# Side-chain replacements in a minibinder against PilT

The target was the twitching motility protein PilT from Eubacteriales.

Target sequence: MIKLFVGKKGSGKTKLLIDSANEAIKKVKGHVVYVDYDNSHMFQIDYRVRFISTKEYTIIDDEGFYGFICGIIASNYDIETIFIDGLYKITRKDLLDLSNFFAKLDSLEMKYNVSFIFSVSYDSDELPEFLDKYTTVRLEDELKK

Starting binder sequence: MSEIAKLVAGNKGNTLDQLAAAILWFKRILSEVEDEDERKLLRKEIEYREKALRKKVKEEPEVAEELIEESDDEEYVELIREYLSQ

Computed backbone of the complex, before any changes:
């Protein structure tokens, strides 16, 4: 499964992602990974979740980040879910420019049976068409942005 | 070895980002831990990292400013801003 929490900056999507990771670790037998750009949210994550920040490594684009994700999966075949925040900061690309990245993740999800759950910022009313096949949750202004 | 001692041993990073995150994380755990030996360990480890962060912010103020600008976590940003202003 690939799922996205989508909202404007400040819509509460990061809090929803963090809460989802903390709930997931309570219910799974496998491993849960949380990936972010830096360590600023680490203190909010249950210590049983494997928190990984990418800032310390040389990742400059989405191809580099894809390779990083492959490395995470290769090191631990018991991963059930990878939660990902900070996708723009990690890849330096807007969501519109990431169709190939998501297509590669489809192959990983199918081959290794790993779910991916994202928090993404997107200001337009219409999401890019390549996201139509994924489950999306749109966060509205009443969720305190 | 206790779970707290294992967590401390696994979190010895010394970058400005790692120090700030570890301080906040250990303070949160300290608020939940009742065992006096574990509480004493956490207080010692927090104090060490607070001294290190104070030094690190003085050595690399531009890194501190970058972290404040890049992060949207209020508590993390406020901690770094506090040390930058000392």
């Amino acid at each position: 499964m690939i799922k996205l929490f989508v909202g404007k900056k400040g819509s509460g999507k990061t809090k929803l992602l963090i809460d989802s990771a903390n709930e997931a670790i309570k219910k799974v037998k496998g491993h849960v990974v949380y990936v972010d750009y830096d360590n600023s949210h680490m203190f909010q994550i249950d210590y049983r979740v494997r928190f990984i920040s990418t800032k310390e490594y040389t990742i400059i684009d989405d191809e580099g980040f894809y390779g990083f994700i492959c490395g995470i999966i290769a090191s631990n075949y018991d991963i059930e879910t990878i939660f990902i925040d900070g996708l723009y900061k990690i890849t330096r690309k807007d969501l519109l420019d990431l169709s190939n990245f998501f297509a590669k993740l489809d192959s990983l999800e199918m081959k290794y049976n790993v779910s991916f759950i994202f928090s993404v910022s997107y200001d337009s009313d219409e999401l890019p068409e390549f996201l139509d096949k994924y489950t999306t949750v749109r966060l509205e202004d009443e969720l305190k942005k | 070895m206790s779970e707290i001692a294992k967590l401390v041993a696994g979190n010895k990073g010394n970058t400005l980002d790692q120090l700030a995150a570890a301080i906040l994380w250990f303070k949160r755990i300290l608020s939940e831990v009742e065992d006096e030996d574990e509480r004493k360990l956490l207080r010692k480890e927090i104090e060490y990292r607070e001294k290190a962060l104070r030094k690190k912010v003085k050595e690399e103020p531009e890194v501190a400013e970058e972290l404040i600008e890049e992060s949207d976590d209020e508590e993390y940003v406020e901690l770094i801003r506090e040390y930058l202003s000392q």

All structures and binding outcomes here were computed, and none was tested by experiment.

## Step 1: D73L

The D73L variant was predicted to bind worse and was dropped. Leucine removed a negative charge from a binder loop, but neither design could be placed reliably on the target, so no contact explained the loss.

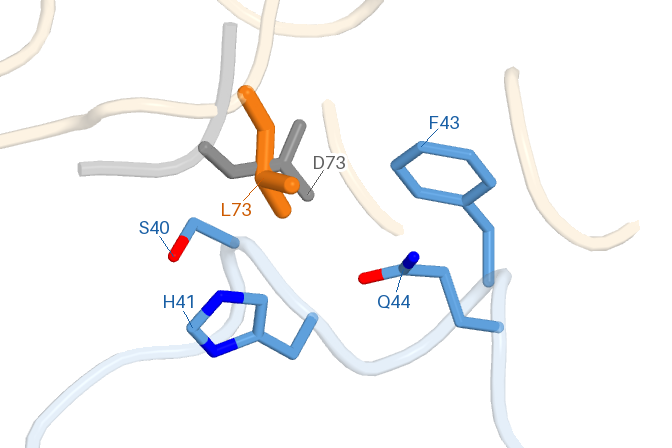
D73L near target S40, F43 and Q44, with the old side chain in gray, the new one in orange and target residues in blue. Only one of the repeated predictions is pictured each time, with dashes for its possible hydrogen bonds; the text goes by what most predictions agree on, which may be fewer bonds.

## Step 2: A21R+E75Y

Within the binder, A21R+E75Y decreased the predicted affinity. These replacements put larger side chains on helices 2 and 5. The binding mode remained uncertain, and neither could be blamed individually.

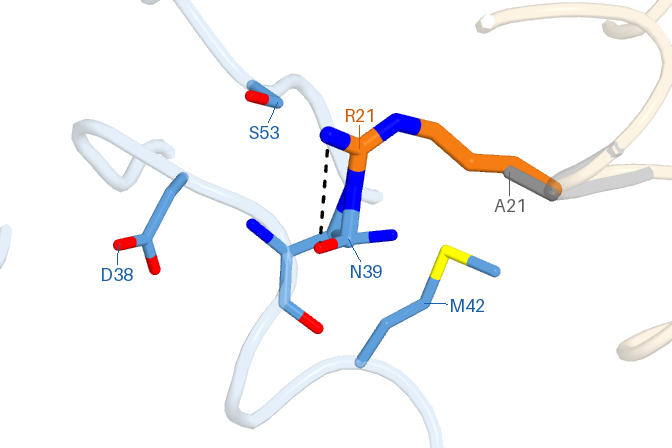
A21R near target N39 and M42, with the old binder laid onto the new pose.

## Step 3: D17S

After D17S, the binder showed a loss in computed affinity. Exchanging an acid on helix 2 for a small hydroxyl side chain left the placement unresolved, and the starting design remained the parent sequence.

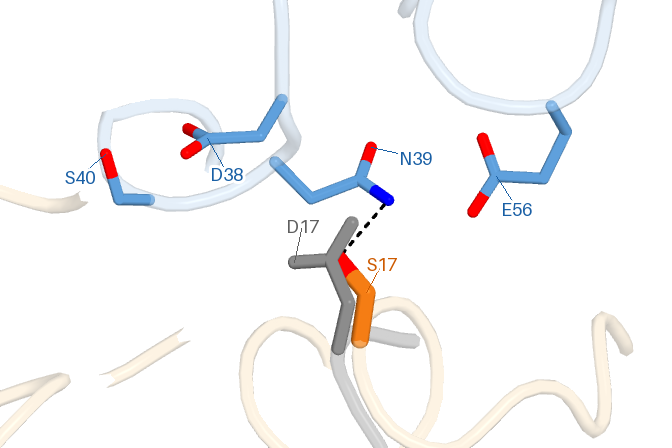
D17S beside target D38, N39 and E56.

## Step 4: D17N+S71A

The D17N+S71A variant gained predicted affinity and became the parent sequence. The binder now had a well-defined position. Its N17 rested against target D38, N39 and K55 and hydrogen-bonded to N39, backbone included, and E56. Binder A71, in a loop, only grazed target D38 and S40.

A neutral amide can donate hydrogen bonds where aspartate cannot, which plausibly suited this acidic patch, although the two replacements were not tested separately.

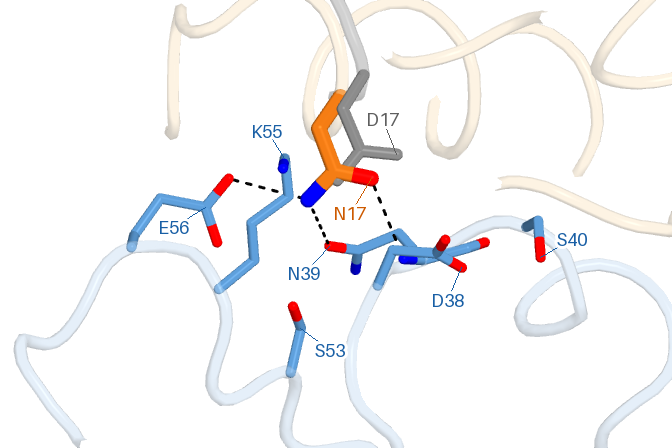
D17N among target D38, N39, K55 and E56.

## Step 5: A22M

The A22M variant brought no clear gain or loss in modelled binding and was set aside. On binder helix 2, A22 had brushed target M42, while the longer methionine found no lasting contact.

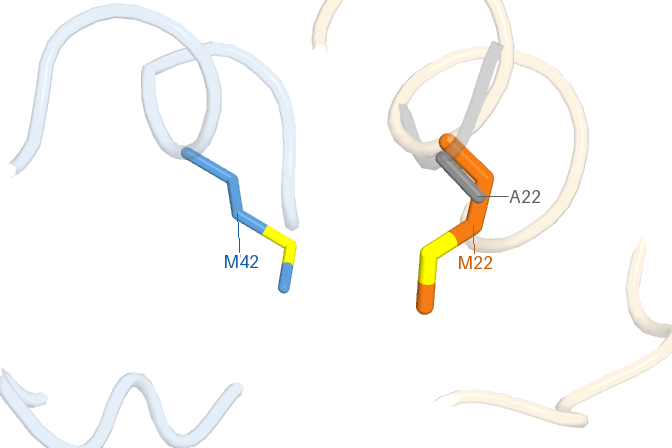
A22M near target M42.

## Step 6: N17Y+Y76L

The N17Y+Y76L change sharply decreased predicted affinity, and the binder no longer docked reliably. Binder N17 had supplied a hydrogen-bond network, and Y76 on helix 5 had leaned on target S40. Replacing the compact amide with a ring, losing the ring at 76, or both could have been responsible.

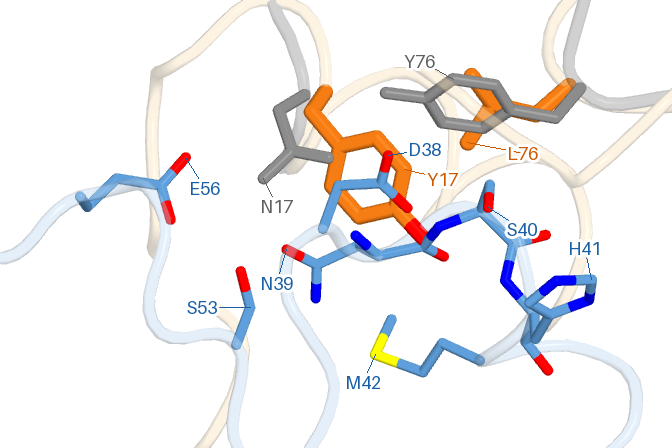
N17Y+Y76L laid onto the earlier design's pose, near target D38, N39, S40 and E56.

## Step 7: A21G+W25T

After A21G+W25T, the binder showed a large gain in predicted affinity, and both helix 2 replacements were carried forward. Binder A21 had pressed against target N39 and M42, which G21 only skimmed. Binder W25 had contacted target M42, F43 and Y47 and hydrogen-bonded to the M42 and I45 backbones, whereas T25 lay against F43 and bonded to its backbone.

Elsewhere, binder N17 traded one hydrogen bond to target N39 for another through its own backbone, added one to S53 and settled against E56. Binder R28 lost its contacts with target Q44. The smaller side chains may together have let the helix seat better.

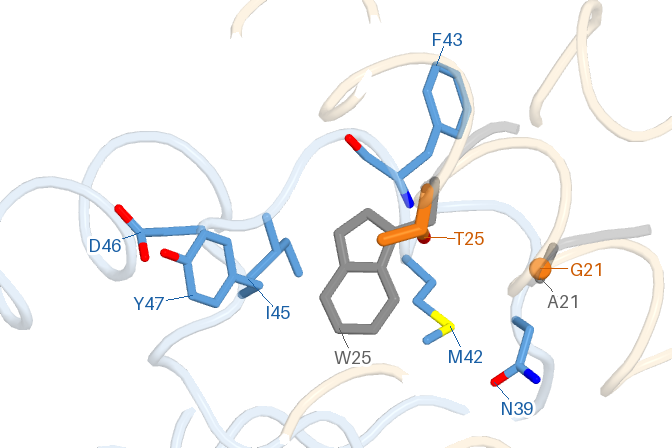
A21G+W25T facing target N39, M42, F43 and Y47.

## Step 8: N17D+D73S

The N17D+D73S variant roughly kept the predicted affinity of the parent sequence and was not adopted. Binder D17 still hydrogen-bonded to target N39, but lost the bonds to S53 and E56 and brought its charge near acidic D38 and E56. Binder Q18 also lost contact with E56.

In the binder loop, D73 had touched target S40 and F43 and bonded to Q44, while S73 engaged only S40, with a hydrogen bond to its backbone. That bond may have offset a cost at 17, but the individual effects were unresolved.

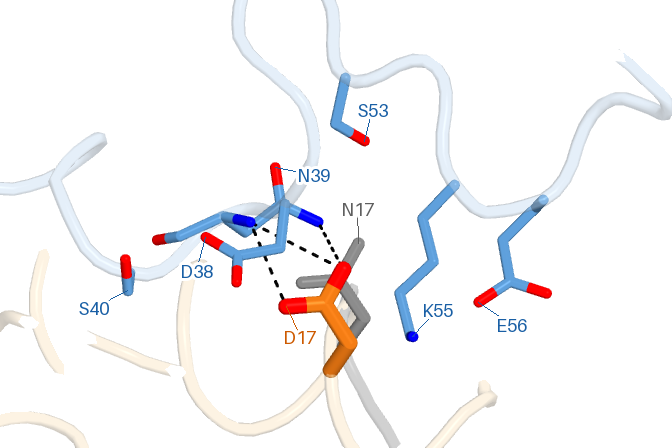
N17D among target D38, N39, S53 and E56.

## Step 9: R28K

The R28K variant was dropped, as it was predicted to bind far worse. R28 on binder helix 2 had hydrogen-bonded to the backbone of target F43, and with lysine no dependable complex emerged. Since the charge was preserved, arginine's reach or branched hydrogen-bonding group may have mattered in this parent sequence.

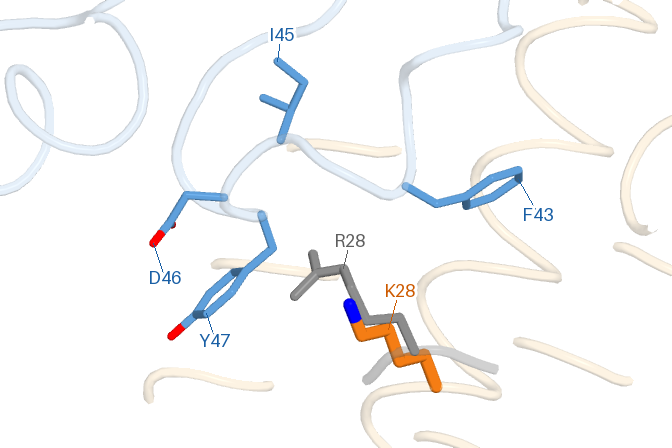
R28K near target F43, I45 and Y47.

## Step 10: G21S+E66K

Within the binder, G21S+E66K greatly decreased computed affinity and left the docking uncertain. Serine added bulk where binder G21 had lightly touched target N39 and M42. On helix 4, lysine reversed the charge of E66, which had formed a salt bridge with target K55. Crowding and repulsion were both plausible causes.

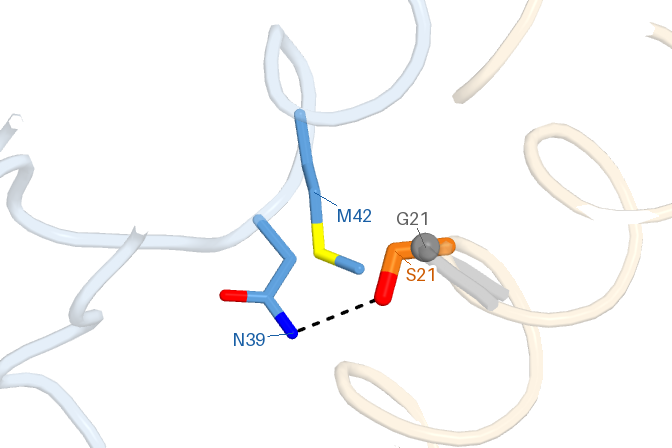
G21S beside target N39 and M42.

## Step 11: T15G

After T15G, the binder showed a loss in predicted affinity relative to the parent sequence. Its loop residue T15 had rested on target E56 and hydrogen-bonded to it. Glycine kept no stable contact, suggesting that threonine's hydroxyl was a useful partner for this acid.

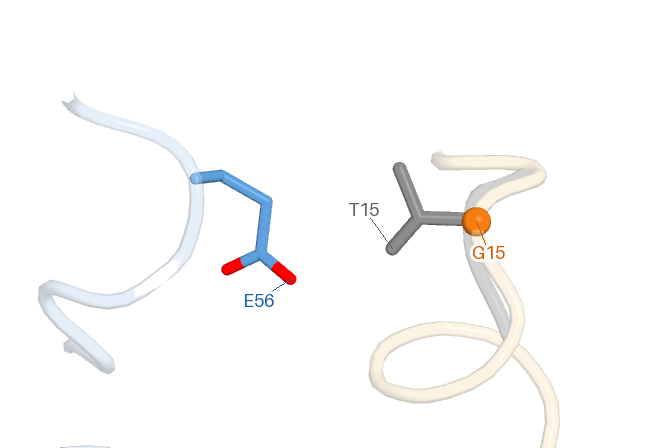
T15G beside target E56.

## Step 12: L7F

The L7F variant gained predicted affinity and became the parent sequence. Both leucine and phenylalanine on binder helix 1 lay against target Y47, although binder E3 now loosened its contact with that tyrosine. The broader aromatic surface probably made a better match for the tyrosine ring.

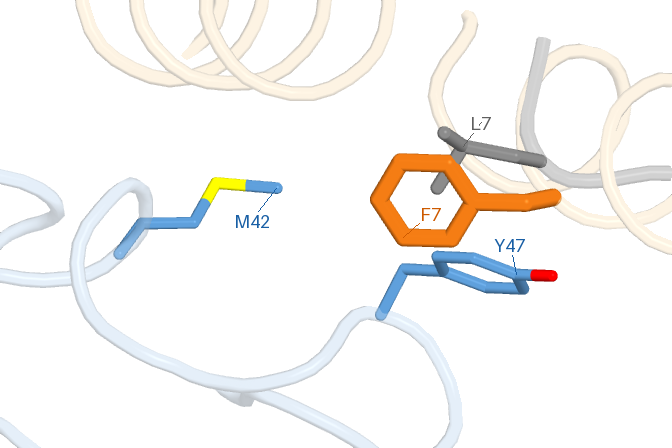
L7F near target M42 and Y47.

## Step 13: N17L+E70W

The N17L+E70W variant bound far worse in the prediction and was discarded. Binder N17 had hydrogen-bonded to target N39, S53 and E56. Binder E70, on helix 4, had touched target Y37, formed a salt bridge with K55 and bonded through its backbone to K89.

The variant docked differently, with L17 against target F68, G71 and I72, and W70 against a patch including target V33, I52 and I79. Exchanging polar anchors for hydrophobic groups apparently drew the binder to another surface.

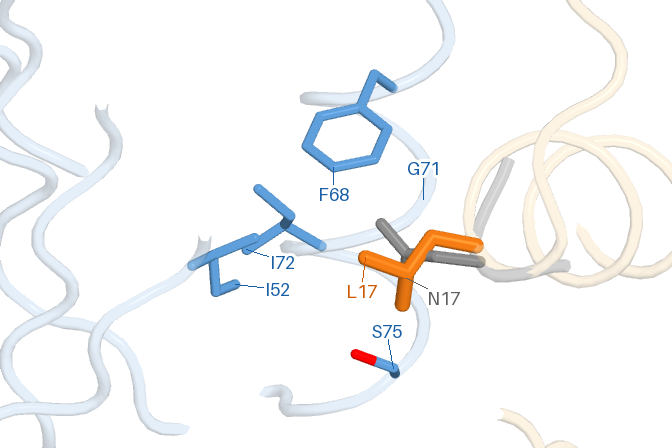
N17L near target F68, G71 and I72, with the old binder laid onto the new pose.

## Step 14: R28K+V33T

The R28K+V33T change left predicted affinity about the same and was not kept. Binder R28 had lain against target F43 and bonded to the F43 and I45 backbones, whereas K28 merely brushed F43. Binder loop position 33 made no persistent contact with either side chain.

Lysine was thus tolerated here, unlike in step 9. Binder F7 or T33 may have compensated, but the contacts did not show how.

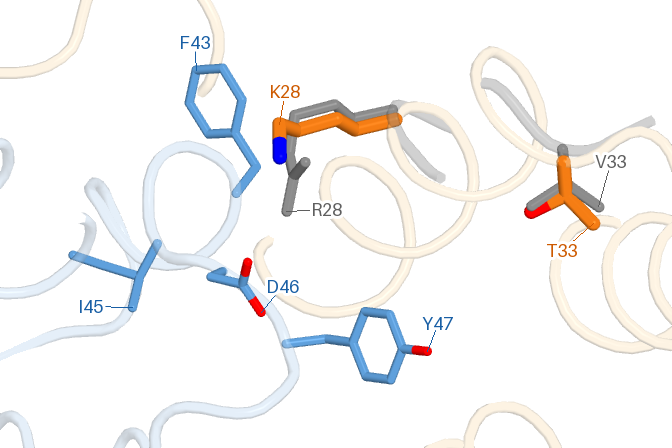
R28K+V33T with target F43, I45, D46 and Y47.

## Step 15: E3W+Y76L

After E3W+Y76L, the binder showed a large loss in modelled affinity and had no trustworthy placement. Its E3, on helix 1, had only grazed target Y47, while Y76 had rested on target N39 and S40. Both variants containing Y76L fared badly, hinting that the tyrosine mattered, though each carried a second replacement.

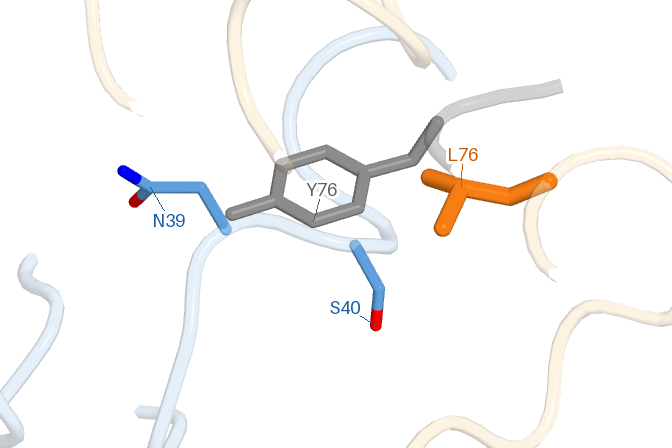
Y76L beside target N39 and S40.

## Step 16: G21Q

The G21Q variant lost much of its predicted affinity, along with a defined binding mode. Binder G21 had sat in light contact with target N39 and M42, probably leaving too little room for glutamine.

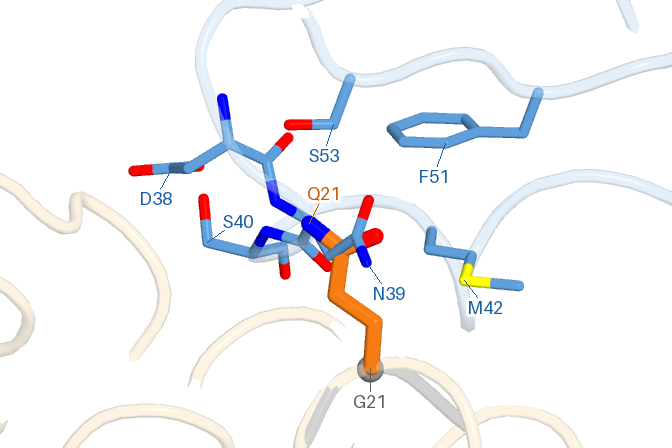
G21Q laid onto the earlier design's pose, near target N39, M42 and F51.

## Step 17: N17G

The N17G variant was expected to bind far worse and was dropped. Binder N17's hydrogen bonds to target N39, S53 and E56 gave way to a faint contact with N39. This single replacement supported the value of that network, although glycine may also have loosened the helix.

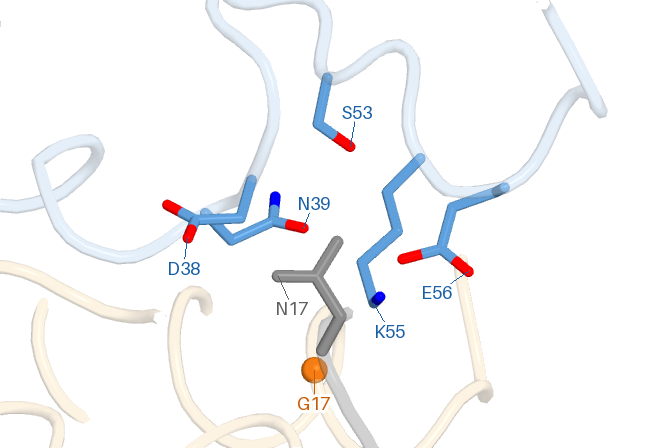
N17G among target D38, N39, S53 and E56.

## Step 18: L67F

Within the binder, L67F strongly decreased predicted affinity, leaving no reliable docking. L67 on helix 4 had nestled against target K55. A wider, rigid ring may not have fitted there, even though the same exchange had helped at binder position 7.

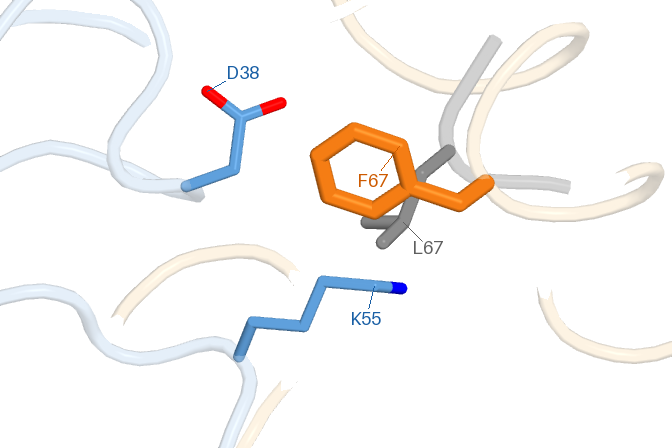
L67F laid onto the earlier design's pose, near target D38 and K55.

## L7F+D17N+A21G+W25T+S71A

The best design was the one from step 12. It had a confidently modelled interface and was predicted to bind far better than the start.

Final binder sequence: MSEIAKFVAGNKGNTLNQLAGAILTFKRILSEVEDEDERKLLRKEIEYREKALRKKVKEEPEVAEELIEEADDEEYVELIREYLSQ

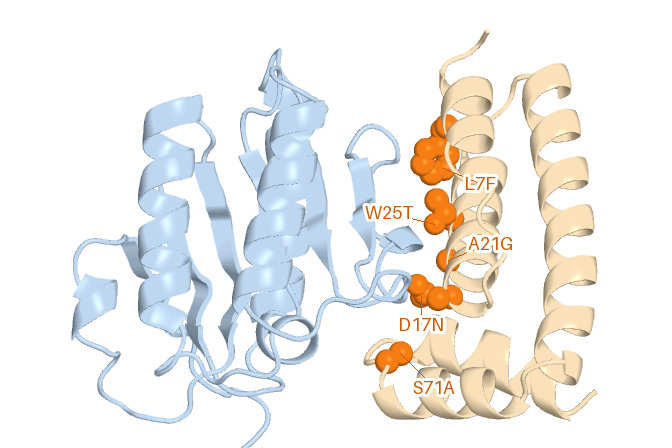
The final complex, with the target in pale blue, the binder in pale orange and side chains that differ from the start as orange spheres.

The predictions favored a compact hydrogen-bonding residue at binder position 17, with asparagine engaging target N39, S53 and E56 and binder T15 adding a bond to E56. Aspartate matched it only alongside D73S. They also favored glycine at 21 paired with threonine at 25, facing target M42 and F43, and phenylalanine at 7 against target Y47.

Around these positions, the favored binder kept R28 for the target backbone at F43 and I45, L67 and acidic E70 for target K55, and Y76 for target N39 and S40. The evidence for E70 and Y76 came only from paired replacements. The predictions argued against bulk at binder positions 21 and 67, glycine at 15 or 17, and variants with large hydrophobic residues at 17, while tolerance of lysine at 28 depended on the rest of the sequence.